Substitutions in a minibinder against a plant serine/threonine kinase

The target is a non-specific serine/threonine protein kinase from Pentapetalae, possibly a single domain of it.

Target sequence: MSSLQEVKLSNNQLRFDISKIKLPSELSSLDLHGNLLIGSLTTIINSMTSSSSEVIDVSNNYISGHIPEFVEGSSLKVLNLGSNNISGSIPDSISNLIELEMLDISRNHIMGKIPSSLGQLQKLQWLDVSINEITGQIPGSLSQITNLKHASFRANRLCGEIPQTRPFNIFPPVAYAHNLCLCGKPLGPCKG

Starting binder, 64 residues: GSNGKLFTLEVHLTGKRVDVFLKVPQKGKPERIYTVIVNADDFKDDLEWFQWQLDWAEELIKLL

Backbone model:
Amino acid sequence: MSSLQEVKLSNNQLRFDISKIKLPSELSSLDLHGNLLIGSLTTIINSMTSSSSEVIDVSNNYISGHIPEFVEGSSLKVLNLGSNNISGSIPDSISNLIELEMLDISRNHIMGKIPSSLGQLQKLQWLDVSINEITGQIPGSLSQITNLKHASFRANRLCGEIPQTRPFNIFPPVAYAHNLCLCGKPLGPCKG
Amino acid sequence: GSNGKLFTLEVHLTGKRVDVFLKVPQKGKPERIYTVIVNADDFKDDLEWFQWQLDWAEELIKLL
């Protein structure tokens, strides 16, 4: 049976609770960015990570709650949750998104530490955690993500030494700006 | 035919006008686009027309 595989309703001033939607089976791509959507992520995440879905973009809405746990077996390549009202922490199970190429959780109220398991996302090319309330250090394990083309940790509460491998030590200083006490290249040396 | 085909649903809301486009790939041809236009005021809320347009697209796909 044929099924709907892509849904694009971006920039439409839609206003409803996303926890109440029923998505088509086998949906590959959901793009609802730039609306007035509210509610929490659990329904969309559970629906799309239990299928062959590759793209979730719900950025620039008013979505709240926390990032739910991720199950194994996801085909997800793009997860864009940027510019919402999301809180809580990044779950350790983020590493279950082994195909992930793009993670954007910027401009939210995310707290806690960056999990070391994030370093297991070998296909990641884009990482944006900027403008949140994230604490602790940038984990050394992120050095394993050698294919990153873009990363931003800007405007958090991070401290400690930036991973001293490429590309982290050659990203521009702006990628690390407005944190408590990050040090090491591209910033000034750590004082001990 | 469903296998290997990518059916895309796009929606544009302009004021109260909802333009719904179901884009159907064609082998060796430009895609075929099926259109329906509705008024958002004919629905209780945005969730109702959101679910309606998904249902419309899935029903149309069954006929293709």
């Amino acid at each position: 049976m044929s099924s709907l595989q892509e849904v694009k309703l971006s920039n439409n001033q839609l206003r409803f609770d996303i926890s109440k939607i029923k998505l088509p089976s086998e949906l590959s791509s959901l793009d609802l960015h730039g609306n007035l959507l509210i509610g929490s992520l659990t329904t969309i995440i559970n629906s799309m990570t239990s299928s062959s879905s590759e793209v979730i973009d719900v950025s620039n809405n008013y979505i709240s709650g926390h990032i739910p746990e991720f199950v194994e077996g996801s085909s997800l390549k793009v997860l864009n949750l940027g510019s919402n009202n999301i809180s809580g922490s990044i779950p350790d199970s983020i590493s279950n998104l082994i195909e992930l190429e793009m993670l954007d959780i910027s401009r939210n109220h995310i707290m806690g530490k960056i999990p070391s398991s994030l370093g297991q996302l070998q296909k990641l090319q884009w990482l944006d955690v900027s403008i949140n309330e994230i604490t602790g250090q940038i984990p050394g394990s992120l050095s394993q993500i050698t294919n990153l083309k873009h990363a931003s940790f800007r405007a958090n509460r991070l401290c400690g030494e930036i991973p001293q491998t490429r590309p982290f030590n050659i990203f521009p200083p702006v990628a690390y700006a407005h944190n408590l006490c990050l040090c090491g290249k591209p910033l000034g040396p750590c004082k001990g | 035919g469903s296998n290997g085909k990518l059916f895309t649903l796009e929606v544009h809301l302009t004021g109260k006008r909802v333009d719904v486009f179901l884009k159907v790939p064609q082998k060796g041809k430009p895609e075929r686009i099926y259109t329906v236009i509705v008024n958002a005021d004919d629905f209780k809320d945005d969730l109702e027309w959101f679910q309606w347009q998904l249902d419309w697209a899935e029903e149309l796909i069954k006929l293709l």

All structures and outcomes here are computed, with each verdict resting on a model's assessment of the interface and none on an experiment.

The first variant changes binder Glu10 to Arg and Glu58 to His. Glu10, on the first strand, forms a salt bridge with target Lys8, and Glu58, on the helix, rests against target Pro24. The variant is a poorer predicted binder than the start. The model cannot place it reliably, and repulsion between Arg10 and Lys8 may contribute.

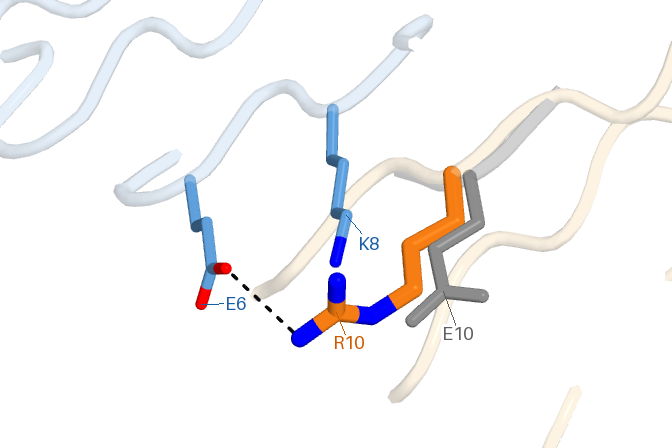
Glu10 to Arg near target Glu6 and Lys8, with the old side chain gray, the new one orange and target residues blue. Dashes in these pictures mark polar contacts in a single prediction; the discussion ignores those that don't recur across predictions.

Next come Phe50 to Tyr and Ile61 to Leu, both on the helix. Phe50 lies against target Leu9, Phe16 and Ile21, and Ile61 against target Ser2, Ser3 and Leu4. Predicted affinity is lower. No dependable pose emerges; a hydroxyl may suit the oily patch poorly, though Leu61 could also matter.

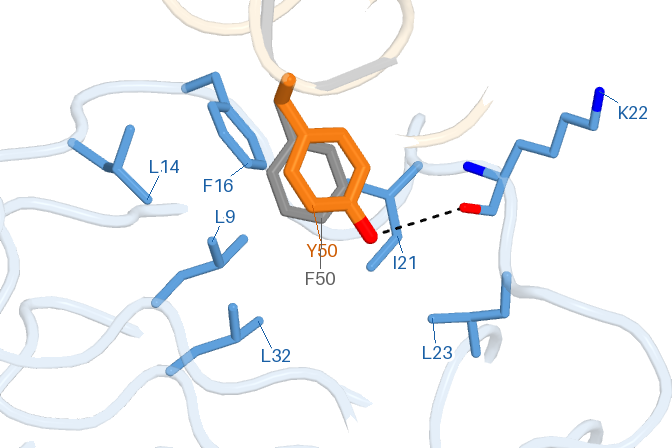
Phe50 to Tyr, with target Leu9, Phe16 and Ile21.

Pro25 to Ala and Ile33 to Thr alter the binder's second and third strands, at positions without steady target contact. This variant is far superior by the score and becomes the running best. Neither new residue engages the target, but binder Phe7 adds a backbone hydrogen bond to target Gln5, binder Thr8 reaches target Lys8, and binder Glu58 trades target Pro24 for a hydrogen bond to the target's Leu4 backbone. The effect is presumably indirect, perhaps through a more regular sheet without proline.

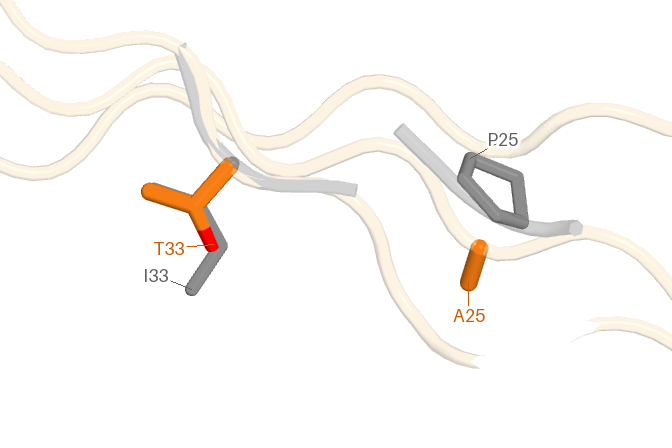
Pro25 to Ala and Ile33 to Thr, with no target residue near enough to draw.

On the first strand, Leu6 to Asn and Glu10 to Asp replace residues touching target Gln5 and Glu6, and target Lys8, respectively. The pair is predicted to diminish binding. Both new side chains only graze those partners, suggesting that Asn offers too little nonpolar surface and Asp too little reach.

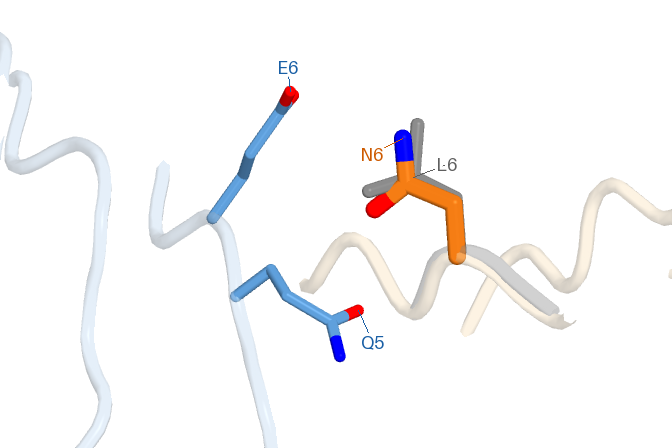
Leu6 to Asn, beside target Gln5 and Glu6.

The next variant combines Leu9 to Lys with Phe50 to Met. Binder Leu9 touches target Leu4 and pairs its backbone with target Glu6 and Lys8, while Phe50 covers target Leu9, Phe16, Ile21 and Leu32. By the model, it is much less likely to bind. Met50 keeps most of its partners, but Lys9 loses its own, and binder residues 11 and 13 lose backbone hydrogen bonds. A charge at this nonpolar site probably disrupts the strand pairing.

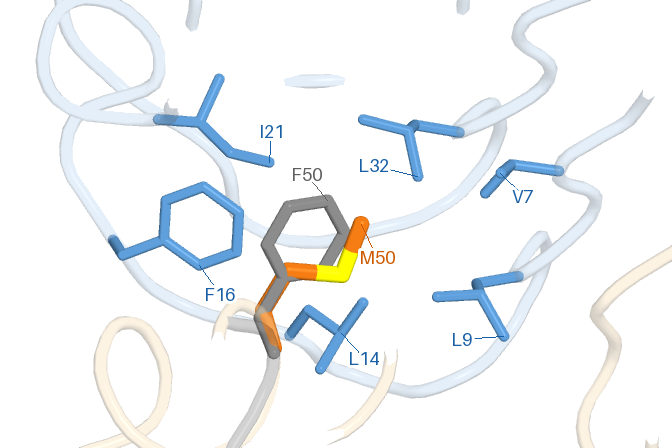
Phe50 to Met, among target Leu9, Phe16, Ile21 and Leu32.

Phe7 to Trp and Thr8 to Val follow. Phe7 sits against target Ser2 and Leu4, and Thr8 hydrogen-bonds to target Glu6. The result is inferior by the score. Trp7 keeps its backbone bonds but shifts from Ser2 to Ser3, and Val8 lacks the hydroxyl for bonding to Glu6. Either could explain the decline.

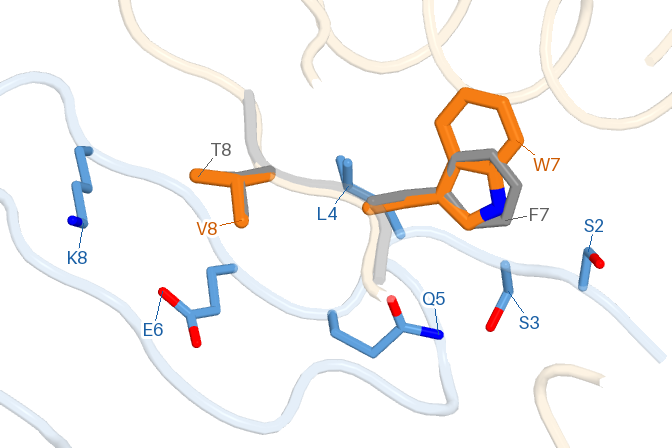
Phe7 to Trp and Thr8 to Val, along target Ser2 to Glu6 and Lys8.

Leu6 to Lys is tried with Val11 to Ile. Leu6 contacts target Gln5 and Glu6; Val11 touches target Leu9 and makes backbone hydrogen bonds with target Lys8 and Asn12. Predicted affinity falls. Lys6 gains a salt bridge to Glu6, but Ile11 loses the backbone bonds, and binder Leu54 leaves target Val7 and Pro24. The extra bulk at position 11 may pry the strands apart.

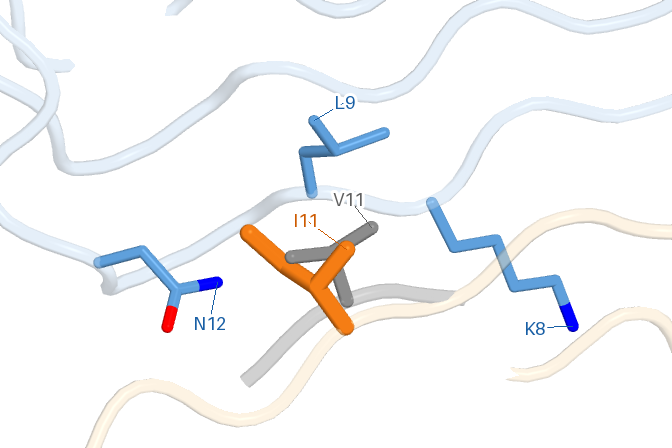
Val11 to Ile, with target Lys8, Leu9 and Asn12.

Ser2 to Asn changes a binder loop residue that only brushes target Met1, Ser2 and Gln5, while Trp49 to Leu changes a helix residue lying against target Leu9 and Leu14. Together they are predicted to boost binding, and both enter the running best. Asn2 hydrogen-bonds to target Gln5 and the target's Ser3 backbone, whereas Leu49 has no lasting contact. The amide's new bonds plausibly outweigh the lost ring contacts.

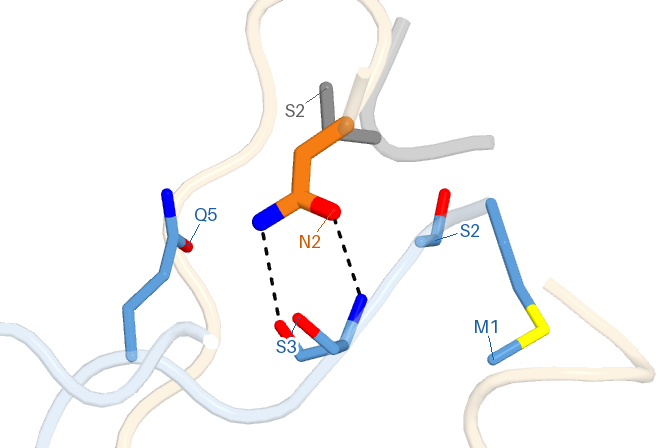
Ser2 to Asn, near target Met1, Ser2, Ser3 and Gln5.

Leu6 to Ile and Phe50 to Glu revisit the residue beside target Gln5 and Glu6 and the ring against target Leu9, Phe16 and Ile21. This is a poorer predicted binder. Ile6 hardly reaches its partners, and Glu50 exchanges Ile21 for target Leu14. A carboxylate among such hydrophobic neighbors is likely costly.

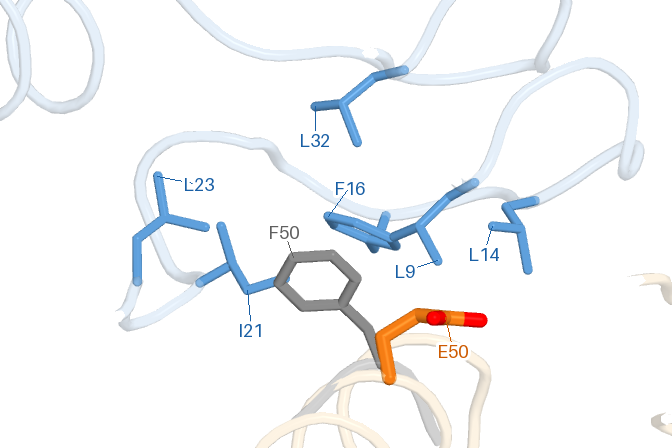
Phe50 to Glu, with target Leu9, Leu14, Phe16 and Ile21.

His12 to Asp alters a strand residue in faint contact with target Asn12, and Lys29 to Tyr a loop residue with no steady partner. The model rates the variant less likely to bind. Contacts are essentially unchanged and do not explain why.

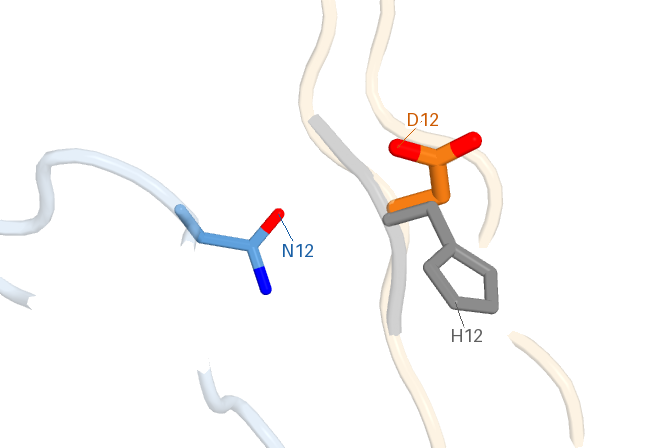
His12 to Asp, next to target Asn12.

Asn2 to His comes with Asp46 to Tyr. Asn2 bonds to target Ser3 and Gln5; Asp46, on the helix, touches target Leu14 and hydrogen-bonds to the target's Arg15 backbone. By the score, the variant is inferior. His2 keeps the Gln5 bond, and Tyr46 spreads over target Leu14, Arg15 and Phe16, but both lose their bonds to the target backbone. The added surface apparently does not compensate.

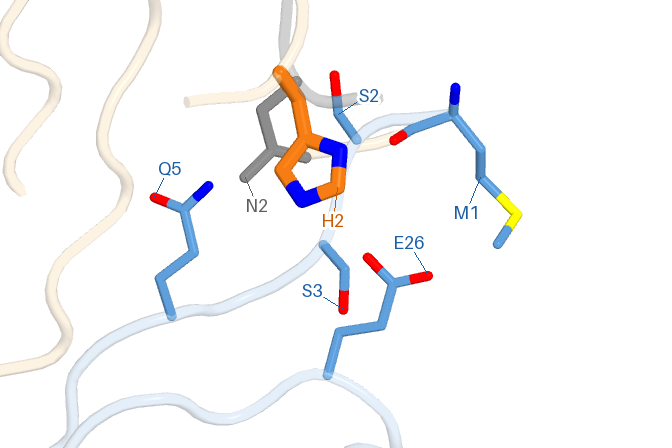
Asn2 to His, with target Ser2, Ser3 and Gln5.

Asn2 to Asp and Thr8 to Trp replace the hydrogen-bonding partners of target Ser3 and Gln5, and of target Glu6. Predicted affinity is lower. Asp2 bonds only to target Ser2, while Trp8 loses the Glu6 bond and its contact with target Lys8. Neither side chain can donate hydrogen bonds as the old one could, a possible reason.

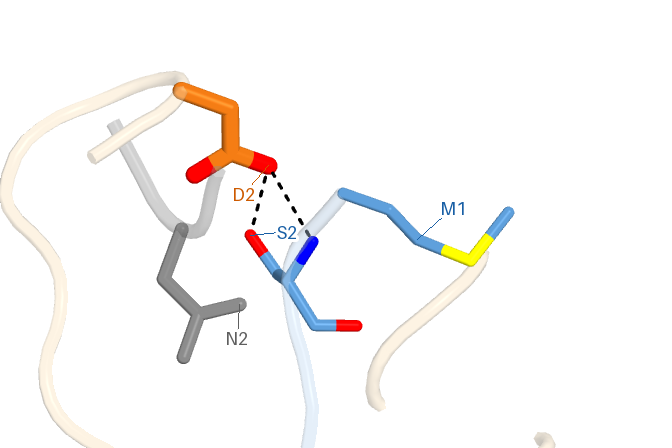
Asn2 to Asp near target Met1 and Ser2, with the old binder laid onto the new pose.

Asp46 to Tyr returns, now with Leu54 to Glu. Asp46 bonds to the target's Arg15 backbone, and Leu54, also on the helix, touches target Val7. The combination is predicted to diminish binding greatly. Its placement becomes uncertain. Since Tyr46 allowed a pose earlier, the charge introduced beside Val7 is the likelier cause.

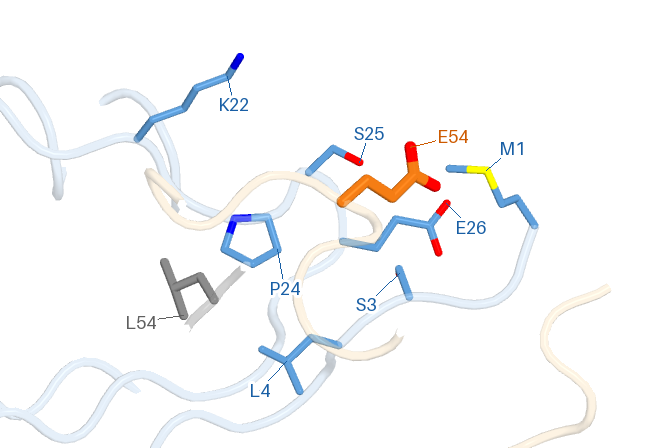
Leu54 to Glu near target Leu4, Lys22 and Pro24, with the variant laid onto the earlier design's pose.

Lys5 to Arg and Leu13 to Lys flank the first strand's central stretch. Lys5, in a loop, scarcely meets target Gln5, while Leu13 touches target Asn12 and bonds to it through the backbone. The variant is a better predicted binder and takes over as the running best. Arg5 hydrogen-bonds to target Ser2, and Lys13 preserves the Asn12 contacts. Arginine's reach may help, though the substitutions are not tested separately.

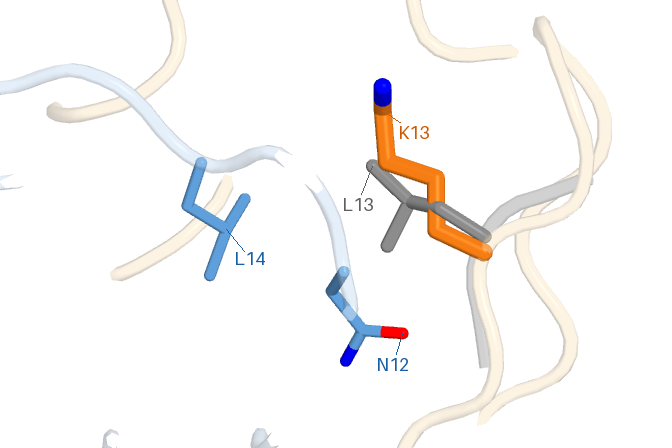
Leu13 to Lys, beside target Asn12 and Leu14.

Asp46 to Met and Gln51 to Ile replace helix residues that hydrogen-bond to the target backbone at Arg15 and Lys22, respectively. Predicted affinity is far lower. The model settles on no trustworthy arrangement, perhaps because neither nonpolar side chain can supply those bonds.

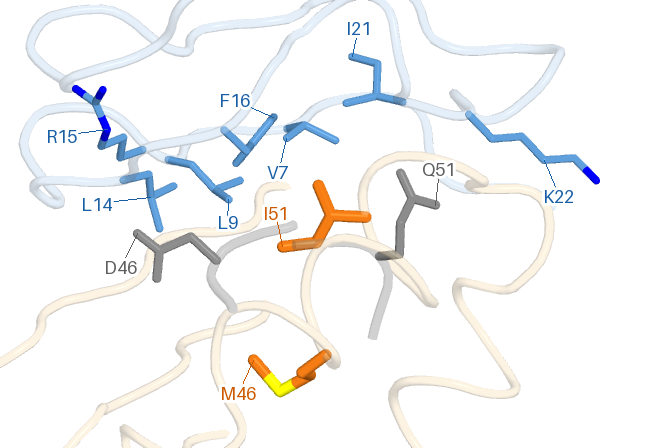
Gln51 to Ile and Asp46 to Met near target Arg15, Phe16 and Lys22, with the variant laid onto the earlier design's pose.

Leu6 to Lys is now paired with Glu58 to Met. Leu6 touches target Gln5 and Glu6, and Glu58 bonds to the target's Leu4 backbone. Predicted binding is about level, so the running best stands. Lys6 again forms a salt bridge with Glu6, while Met58 touches Leu4 without the hydrogen bond, and binder Arg5 loses its bond to target Ser2. Gains and losses may cancel.

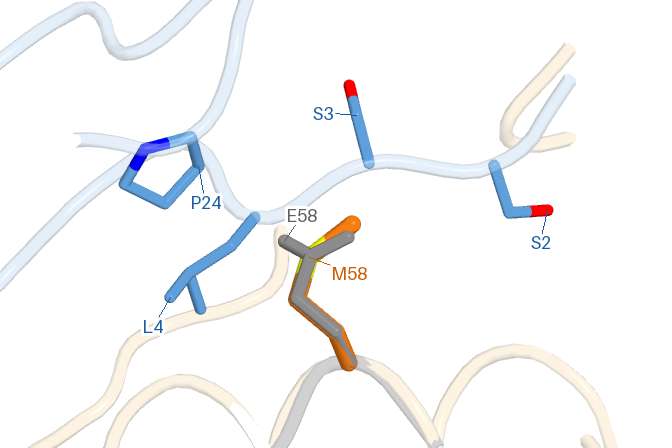
Glu58 to Met, with target Ser2, Ser3, Leu4 and Pro24.

The overall best carries Ser2 to Asn, Lys5 to Arg, Leu13 to Lys, Pro25 to Ala, Ile33 to Thr and Trp49 to Leu. It is a far better predicted binder than the start, with a confidently modelled interface.

Final sequence: GNNGRLFTLEVHKTGKRVDVFLKVAQKGKPERTYTVIVNADDFKDDLELFQWQLDWAEELIKLL

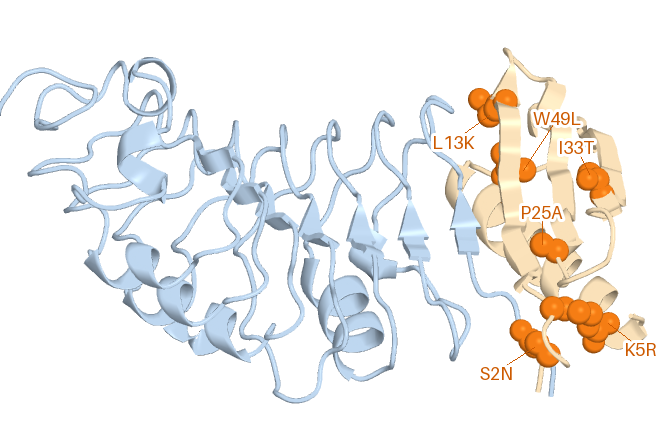
The final complex, with the target pale blue, the binder pale orange and side chains that differ from the start as orange spheres.

Because substitutions come in pairs, preferences at single positions remain inferences. The predictions favor a binder strand whose Phe7, Leu9 and Val11 pair with the target backbone from Gln5 to Lys8, with Thr8 bonding to target Glu6 and Glu10 reaching target Lys8. They favor hydrophobic helix residues: Leu47 and Phe50 against the target's Phe16 and Ile21 patch, Leu54 against target Val7, and Ile61 against target Leu4.

Around that core, the model prefers polar side chains that bond to the target backbone, notably Asn2, Asp46 and Gln51, while Glu58 appears more replaceable. It also favors Arg5 with Lys13 and, away from the interface, Ala25 with Thr33. The predictions argue against charges at binder positions 9, 50 and 54, extra bulk at 7, 8 and 11, and trading the hydrogen bonds at 46 and 51 for nonpolar surface.